# A minibinder for the AP complex sigma subunit, side chain by side chain

Our target is the AP complex subunit sigma from Streptophytina.

Here is its sequence: MIKAVIVMNTQGRPRLTKFYDFQHPDKQQELIRTLYSVLCNRPENVSNFVNVDSIFGPDSQLVYKHYATLYFVFVYDSAENELAMLDLIQVFVETLDKCFKNVCELDIVFNYGKLHTIVDEIIFGGQVLETNSAEVIRAVEAISKLEASSTTNRFVPKSVSSWRR

And here is the 66-residue minibinder we start from: SREARRAALAREIARLVREGPQQHDRFNAEGRENGGVTDAQQREHNAVQREYAERIKALERELAAV

This is the structural model for those sequences.
């Protein structure tokens, strides 16, 4: 399972944070600061994989990619394949680059809703949903078109108590 | 028609893509109010989110076939 998706700038400011495991907001901020401190001083010639058991708890691995002015970070457990996670982070960056035409930090800041939609088409609820950049873009565009004409559904799903079973 | 069927599938996908994160937000709000969640509560939430992902993937596959 993927535990978190984080995008932050070279100063450690988060631009996207998705925690699929529950984390208190104060803990989330502490985790982000600690992750930045680990990543910001890594040489370019070392592995993009980091064990983060000391930060995220047992069975925690991290892959990152530094692209333009941004760090793209996935935190995951041993159920995920490391090479697959490396490929997935590349798909994420490529998809953003196609959607924003040479993605930069300002594109992320001013388009946070579209960014969240893109992430959710790749990783949904900690599960890998799609690994093809073209299919992600197609799905995001279809959703964006429908959001302008959304309608209220008369049927209301069951409460939280229902899904707790 | 094919166009009507495609639009209906796309609407259901868009609904699930919205509903899943909303349920996750409610889970996080409950965890904040209760001072955390148990491992069992986290696993159950992850299973519900997996069901959303599986339904979305199946509908996207159906949409591609139309």
């Amino acid at each position: 399972m993927i535990k978190a998706v984080i995008v932050m700038n070279t100063q450690g400011r988060p631009r996207l944070t998705k925690f699929y495991d529950f984390q208190h907001p104060d803990k989330q901020q502490e985790l982000i600061r600690t992750l930045y401190s680990v990543l910001c001083n890594r040489p370019e010639n070392v592995s993009n994989f980091v064990n983060v058991d000391s930060i995220f708890g047992p069975d925690s691995q991290l892959v990152y990619k530094h692209y333009a002015t941004l760090y793209f970070v996935f935190v995951y457990d041993s159920a995920e394949n490391e090479l697959a996670m490396l490929d997935l982070i590349q798909v994420f960056v490529e998809t953003l680059d196609k959607c924003f035409k040479n993605v930069c930090e300002l594109d992320i800041v001013f388009n946070y809703g579209k960014l969240h939609t893109i992430v959710d088409e790749i990783i949904f609820g900690g599960q890998v949903l799609e690994t093809n950049s073209a299919e992600v873009i197609r799905a995001v565009e279809a959703i964006s078109k429908l959001e302008a004409s959304s309608t209220t559904n008369r049927f209301v799903p069951k409460s939280v108590s229902s899904w707790r079973r | 028609s094919r166009e009507a069927r495609r639009a209906a599938l796309a609407r259901e996908i868009a609904r699930l893509v919205r509903e899943g994160p909303q349920q996750h937000d409610r889970f996080n709000a409950e965890g904040r109010e209760n001072g955390g969640v148990t491992d069992a509560q986290q696993r159950e939430h992850n299973a519900v989110q997996r069901e959303y992902a599986e339904r979305i993937k199946a509908l996207e596959r159906e949409l591609a076939a139309v």

Every structure and every change in binding that follows is a computed prediction, and none has been confirmed by measurement.

## Around the target's M1 and F22

We begin with N46I, and the sequence containing it is predicted to bind the target more loosely. In the parent sequence, our best design so far, N46 sits on the binder's second helix and rests against the target's M1. With isoleucine there, the binder can no longer be placed on the target with confidence, so we have no new contacts to inspect. We have traded a polar amide for a branched hydrocarbon, and one reading is that this spot prefers something polar. We keep the asparagine.

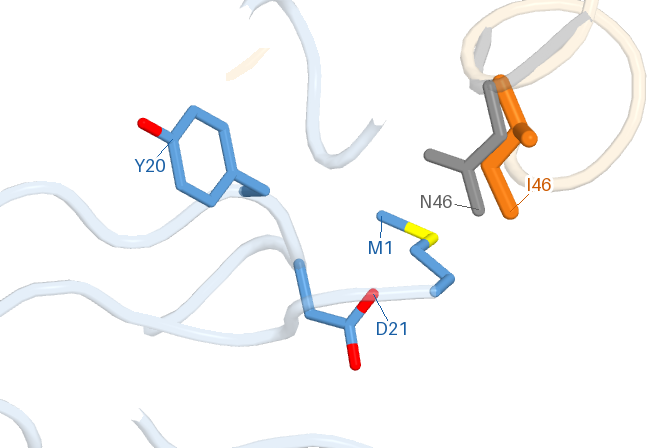
N46I is laid onto the parent's pose, with the old side chain in gray, the new one in orange, and target residues M1, Y20 and D21 in blue. In every panel, a dashed line is a polar contact in that particular model; the text follows the consensus of the predictions, so the two can differ.

Round two is N28D. Once this mutation is made, the binder is expected to grip more loosely than the parent sequence does. N28, on the first helix, only grazes the target's F22, yet the variant has no reliable bound arrangement. Aspartate is nearly the same shape as asparagine, so the cause may be the added negative charge or the missing amide hydrogens.

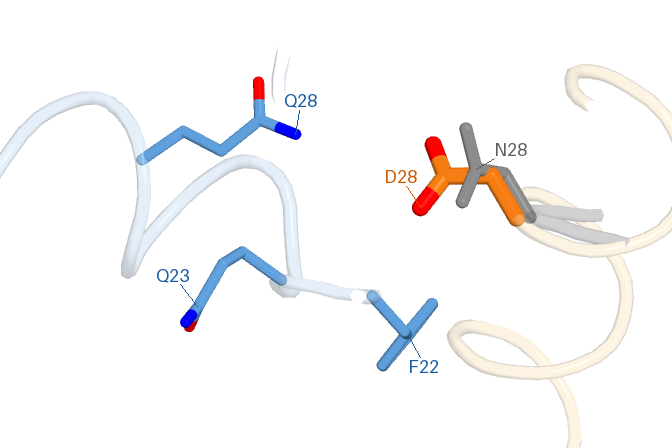
N28D is overlaid on the parent's pose beside target residues F22, Q23 and Q28.

Next door we try F27I, and its predicted effect on binding is to weaken it. The binder's F27 lies against the target's F22, one aromatic ring meeting another. With isoleucine, it becomes unclear how the binder sits. Both side chains are hydrophobic, which suggests that this contact also needs the reach or the flat face of a ring.

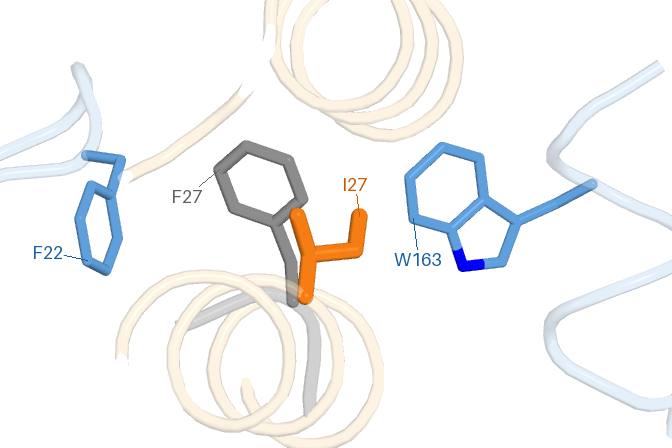
F27I is superimposed on the parent's pose, with target residues F22 and W163.

Round four brings Q42M, and this variant's modelled engagement with the target likely fades. Q42, on the second helix, leans on the target's D21 and forms a hydrogen bond to the backbone of its F22. Methionine is about as long, but its sulfur is a poor substitute for an amide in hydrogen bonding. That may be why the variant yields no convincing complex.

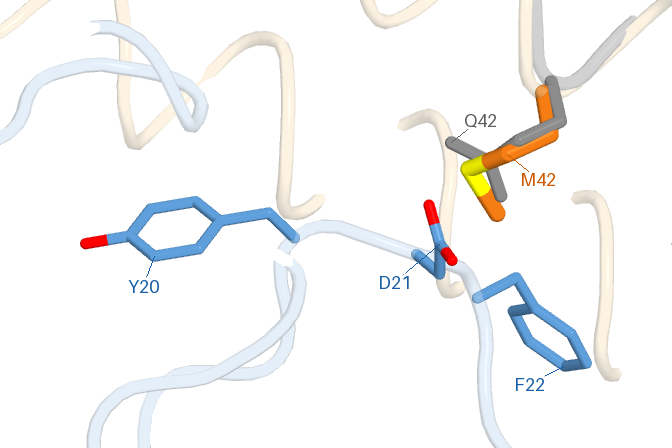
Q42M is placed on the parent's pose next to target residues Y20, D21 and F22.

Now take N28T. Its computed interface with the target is likely worse than that of the parent sequence. Where asparagine brushes the target's F22, threonine leaves the binder's position in doubt. Threonine is neutral, so charge alone cannot account for both mutations at this site. Perhaps the asparagine amide supports the local structure, though its faint contact doesn't tell us.

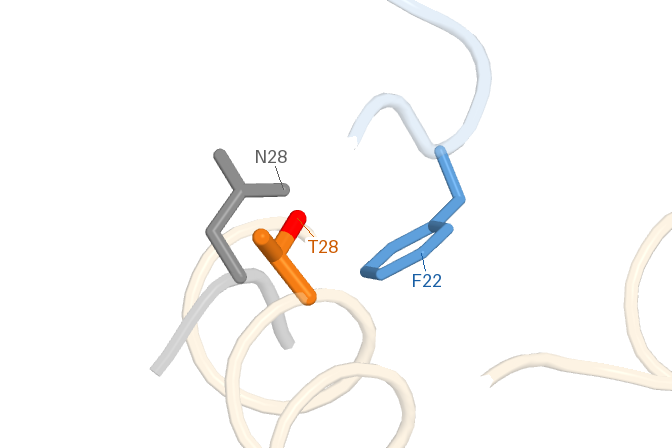
N28T is shown with the target's F22.

In round six, the sequence containing Q42E is predicted to bind more loosely. Glutamate keeps the outline of glutamine, but no dependable structure emerges to show it against the target's D21 and F22. It cannot donate a hydrogen bond as the amide can, and it would bring a negative charge close to D21. Methionine and glutamate both lack the amide, so its loss is the simplest explanation for the pair. Our parent sequence is still the starting design.

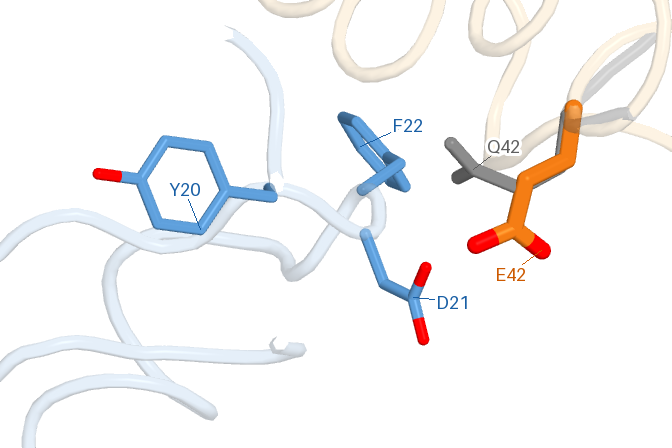
Q42E is laid over the parent's pose near target residues Y20, D21 and F22.

## Across the interface, from the target's L146 to its M1

Let's turn to R11H. Once it is made, the binder is expected to grip about as tightly as the parent sequence does. R11, early in the first helix, rests on the target's L146, while the shorter histidine hardly reaches it. We give up most of a contact at no clear cost, so that contact probably carries little of the load. With nothing gained, arginine stays.

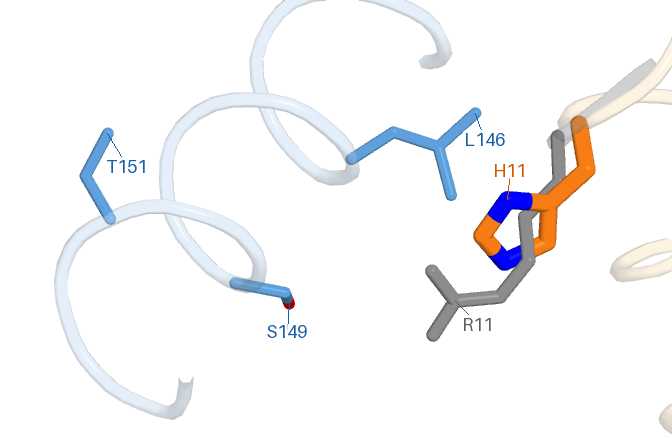
R11H appears with target residues L146, S149 and T151.

What does L16G do to binding? The prediction is that it weakens it. L16, also on the first helix, has only a glancing contact with the target's F124, and the glycine variant has no well-defined place on the target. So light a contact hardly explains the result. But glycine removes the whole side chain and makes a helix more flexible, so the damage may be to the binder's own fold.

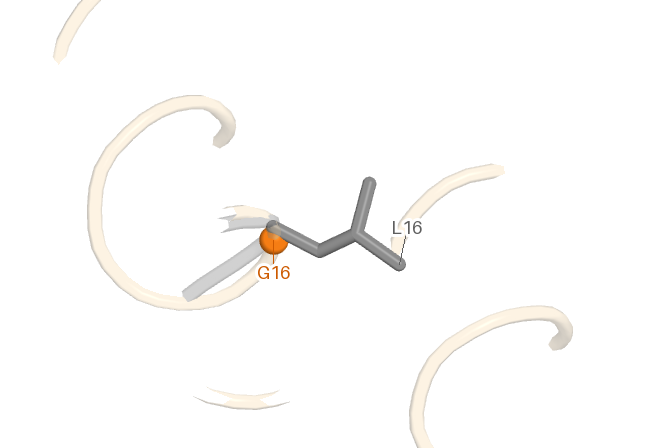
L16G is overlaid on the parent's pose, with no target residue close enough to be drawn.

Round nine is H45L, and the variant's predicted engagement likely drops. H45, on the second helix, just skims the target's Y20, and with leucine the bound structure is uncertain. Leucine is generally comfortable in a helix, so we might suspect that the polarity or shape of the histidine ring matters. The contacts alone can't settle that.

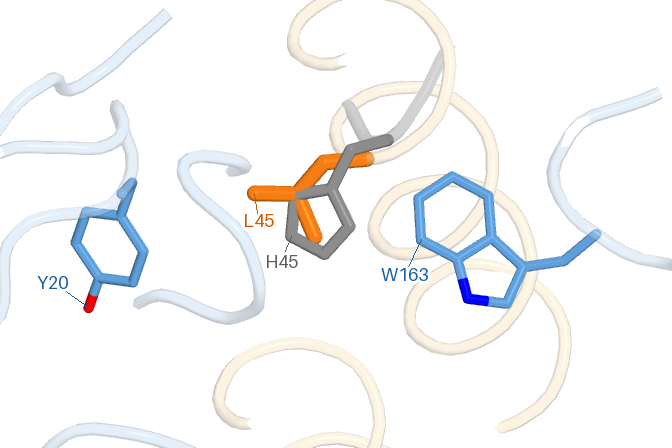
H45L is superimposed on the parent's pose beside target residues Y20 and W163.

We come to N46M, whose modelled interface is likely poorer than the parent's. Asparagine sits against the target's M1, while methionine gives no trustworthy picture of the complex. Methionine is flexible and unbranched, so the branching of isoleucine cannot be the whole story here. Both replacements are hydrophobic, which strengthens the case for a polar residue. We carry neither forward.

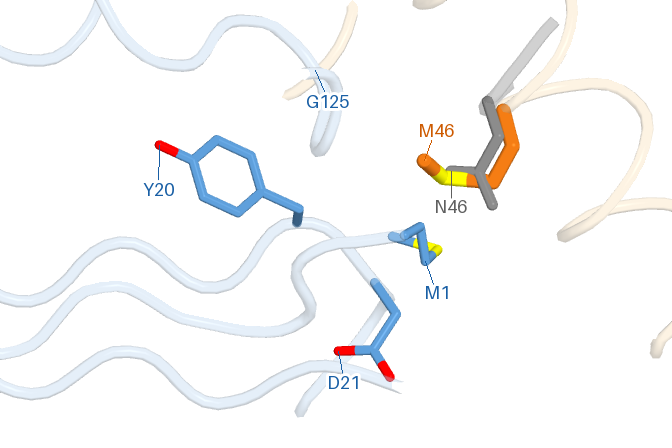
N46M is shown among target residues M1, Y20, D21 and G125.

## The first helix, facing the target's F124 and F22

Round eleven is P21K, and the sequence containing it is predicted to bind more tightly. P21, within the binder's first helix, lies against the target's F124. Lysine keeps that contact and also reaches the target's D120, forming a salt bridge. You can see why lysine might suit this spot: it has a hydrocarbon stem for the ring and a positive tip for the acid. Removing a proline may also steady the helix.

Contacts shift elsewhere too. The binder's A53 now meets the target's Q127, and the binder's K57 gains a hydrogen bond to the backbone of the target's V128. Meanwhile, the binder's V17 loses touch with the target's I143. We therefore can't assign the whole gain to the salt bridge. P21K joins the parent sequence.

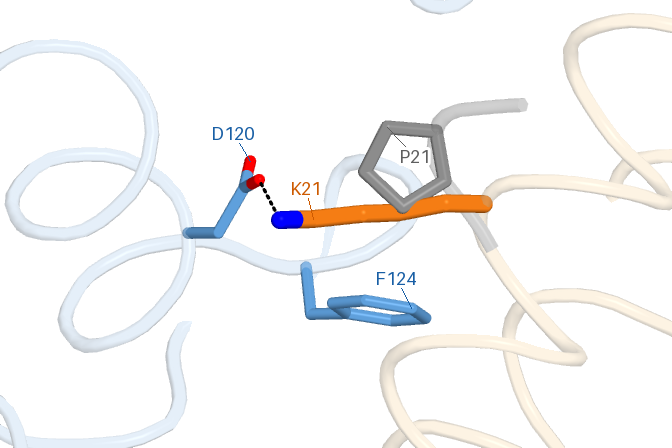
P21K is shown with target residues D120 and F124.

On this new parent we try N28D again. Once it is made, the binder is expected to grip far more loosely. As before, asparagine makes only a slight contact with the target's F22, and aspartate leaves us without a credible binding arrangement. Seeing a loss in both backgrounds suggests that N28 matters more than its contacts reveal, and we leave it in place.

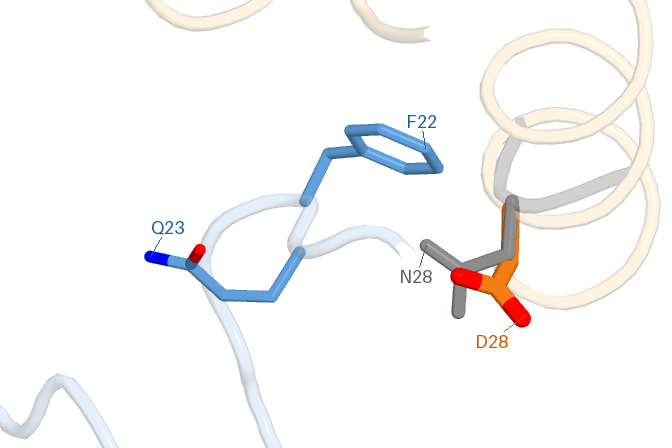
N28D is laid onto the current parent's pose near target residues F22 and Q23.

Next is R32L, and what it does to predicted binding is strengthen it. R32, toward the end of the first helix, rests on the target's F22 and P25. Leucine touches both and adds the target's H24. All three of those residues have rings, and a compact hydrophobic side chain plausibly fits among them better than a long, charged one. The parent sequence now carries P21K+R32L.

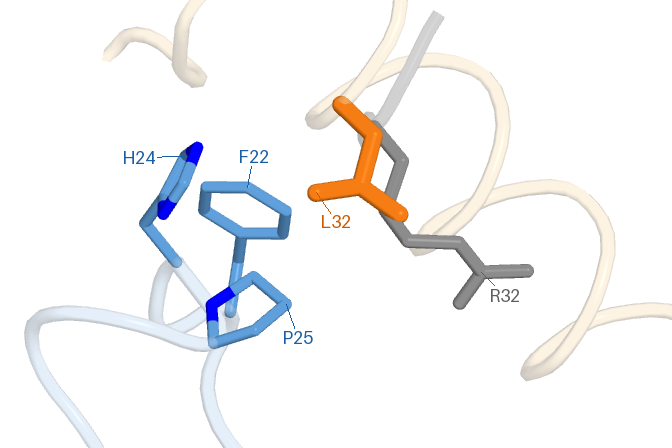
R32L appears beside target residues F22, H24 and P25.

## Along the second helix

Round fourteen is K57A, and this variant's computed engagement likely fades a great deal. In the parent, K57 lies along the target's L129 and hydrogen-bonds to the backbone of its V128. Alanine is presumably too short to do either job, and the binder's location on the target becomes uncertain. We can't separate the value of the packing from that of the hydrogen bond, but the lysine stays.

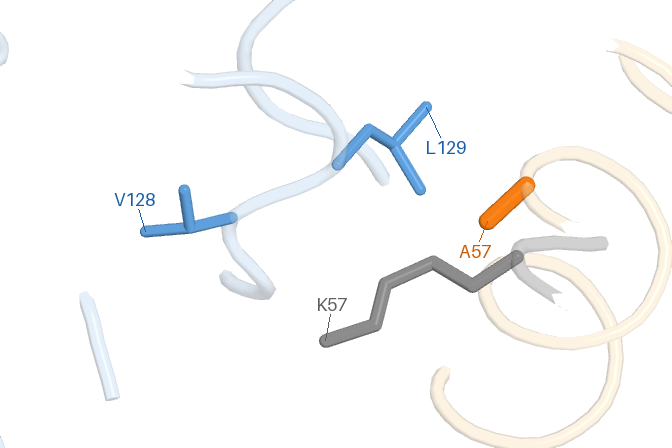
K57A is shown with target residues V128 and L129.

One helical turn along, we make E60K. Its predicted interface is likely better than that of the parent sequence. The binder's E60 puts a negative charge close to another, the target's E121, whereas lysine forms a salt bridge with that same residue. The natural inference is that one mutation both removes a repulsion and adds an attraction. Our parent sequence becomes P21K+R32L+E60K.

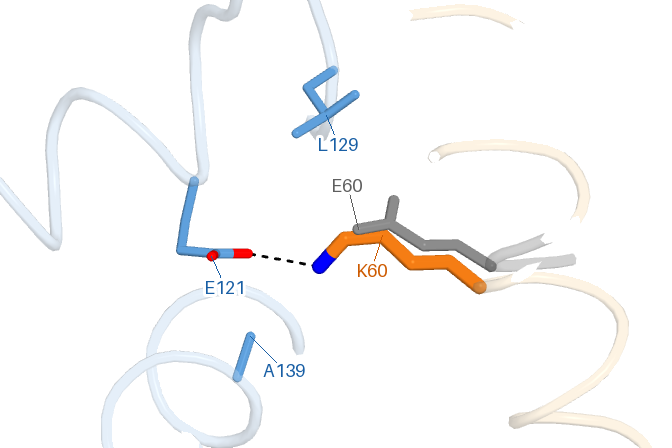
E60K is drawn with target residues E121, L129 and A139.

In round sixteen, the sequence containing N46E is predicted to bind with about the same tightness as its parent. Glutamate rests against the target's M1 just as asparagine does, although the binder's Q42 loses a hydrogen bond to the target's D21. Set beside isoleucine and methionine, this fits a preference for a polar side chain. We should be cautious, since those were tried on an earlier parent that may have been less forgiving. We keep N46.

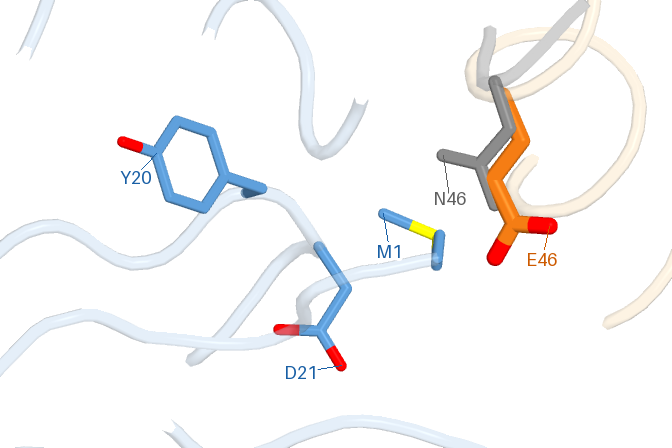
N46E is shown near target residues M1, Y20 and D21.

## The interface as a whole

The best design of the series is P21K+R32L+E60K. It is predicted to bind far better than the starting design, and its interface is modelled with confidence.

Here is its sequence: SREARRAALAREIARLVREGKQQHDRFNAEGLENGGVTDAQQREHNAVQREYAERIKALKRELAAV

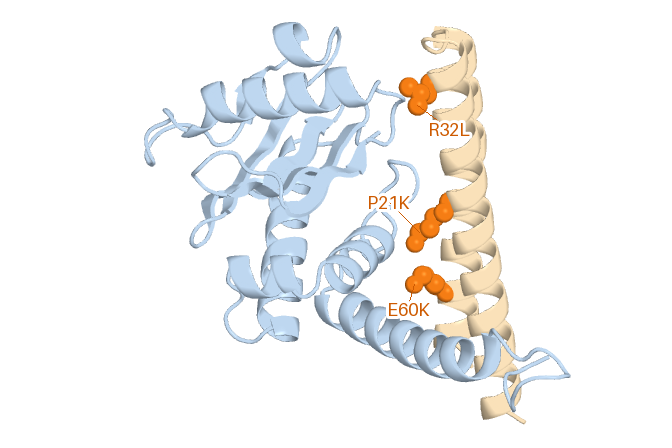
The whole final complex is shown with the target in pale blue, the binder in pale orange, and the side chains that differ from the start as orange spheres.

So what does this target want from a binder? The predictions favor positive side chains opposite its acidic pair, with the binder's K21 meeting D120 and K60 meeting E121. They favor hydrophobic cover from the target's F22 to P25, with the binder's aromatic F27 and loop residue V37 on F22, and L32 on H24 and P25. The target's F124 is surrounded by the binder's V17, K21, Y52 and I56, though only position 21 of that group is tested here.

They also favor an amide at binder position 42 for hydrogen bonds to the target's D21 and the backbone of F22, the reach of lysine at 57 against the target's L129, and probably a polar residue at 46 beside the target's M1. The binder's H24, also untested, adds a hydrogen bond to the backbone of the target's F19.

As for what to avoid in the binder, the predictions argue against an acid at 28, 42 or 60, against the hydrophobic replacements tried at 42, 45 and 46, and against shortening F27 or K57. And they favor keeping L16, N28 and H45: these scarcely touch the target, yet every replacement tried there lowers predicted binding.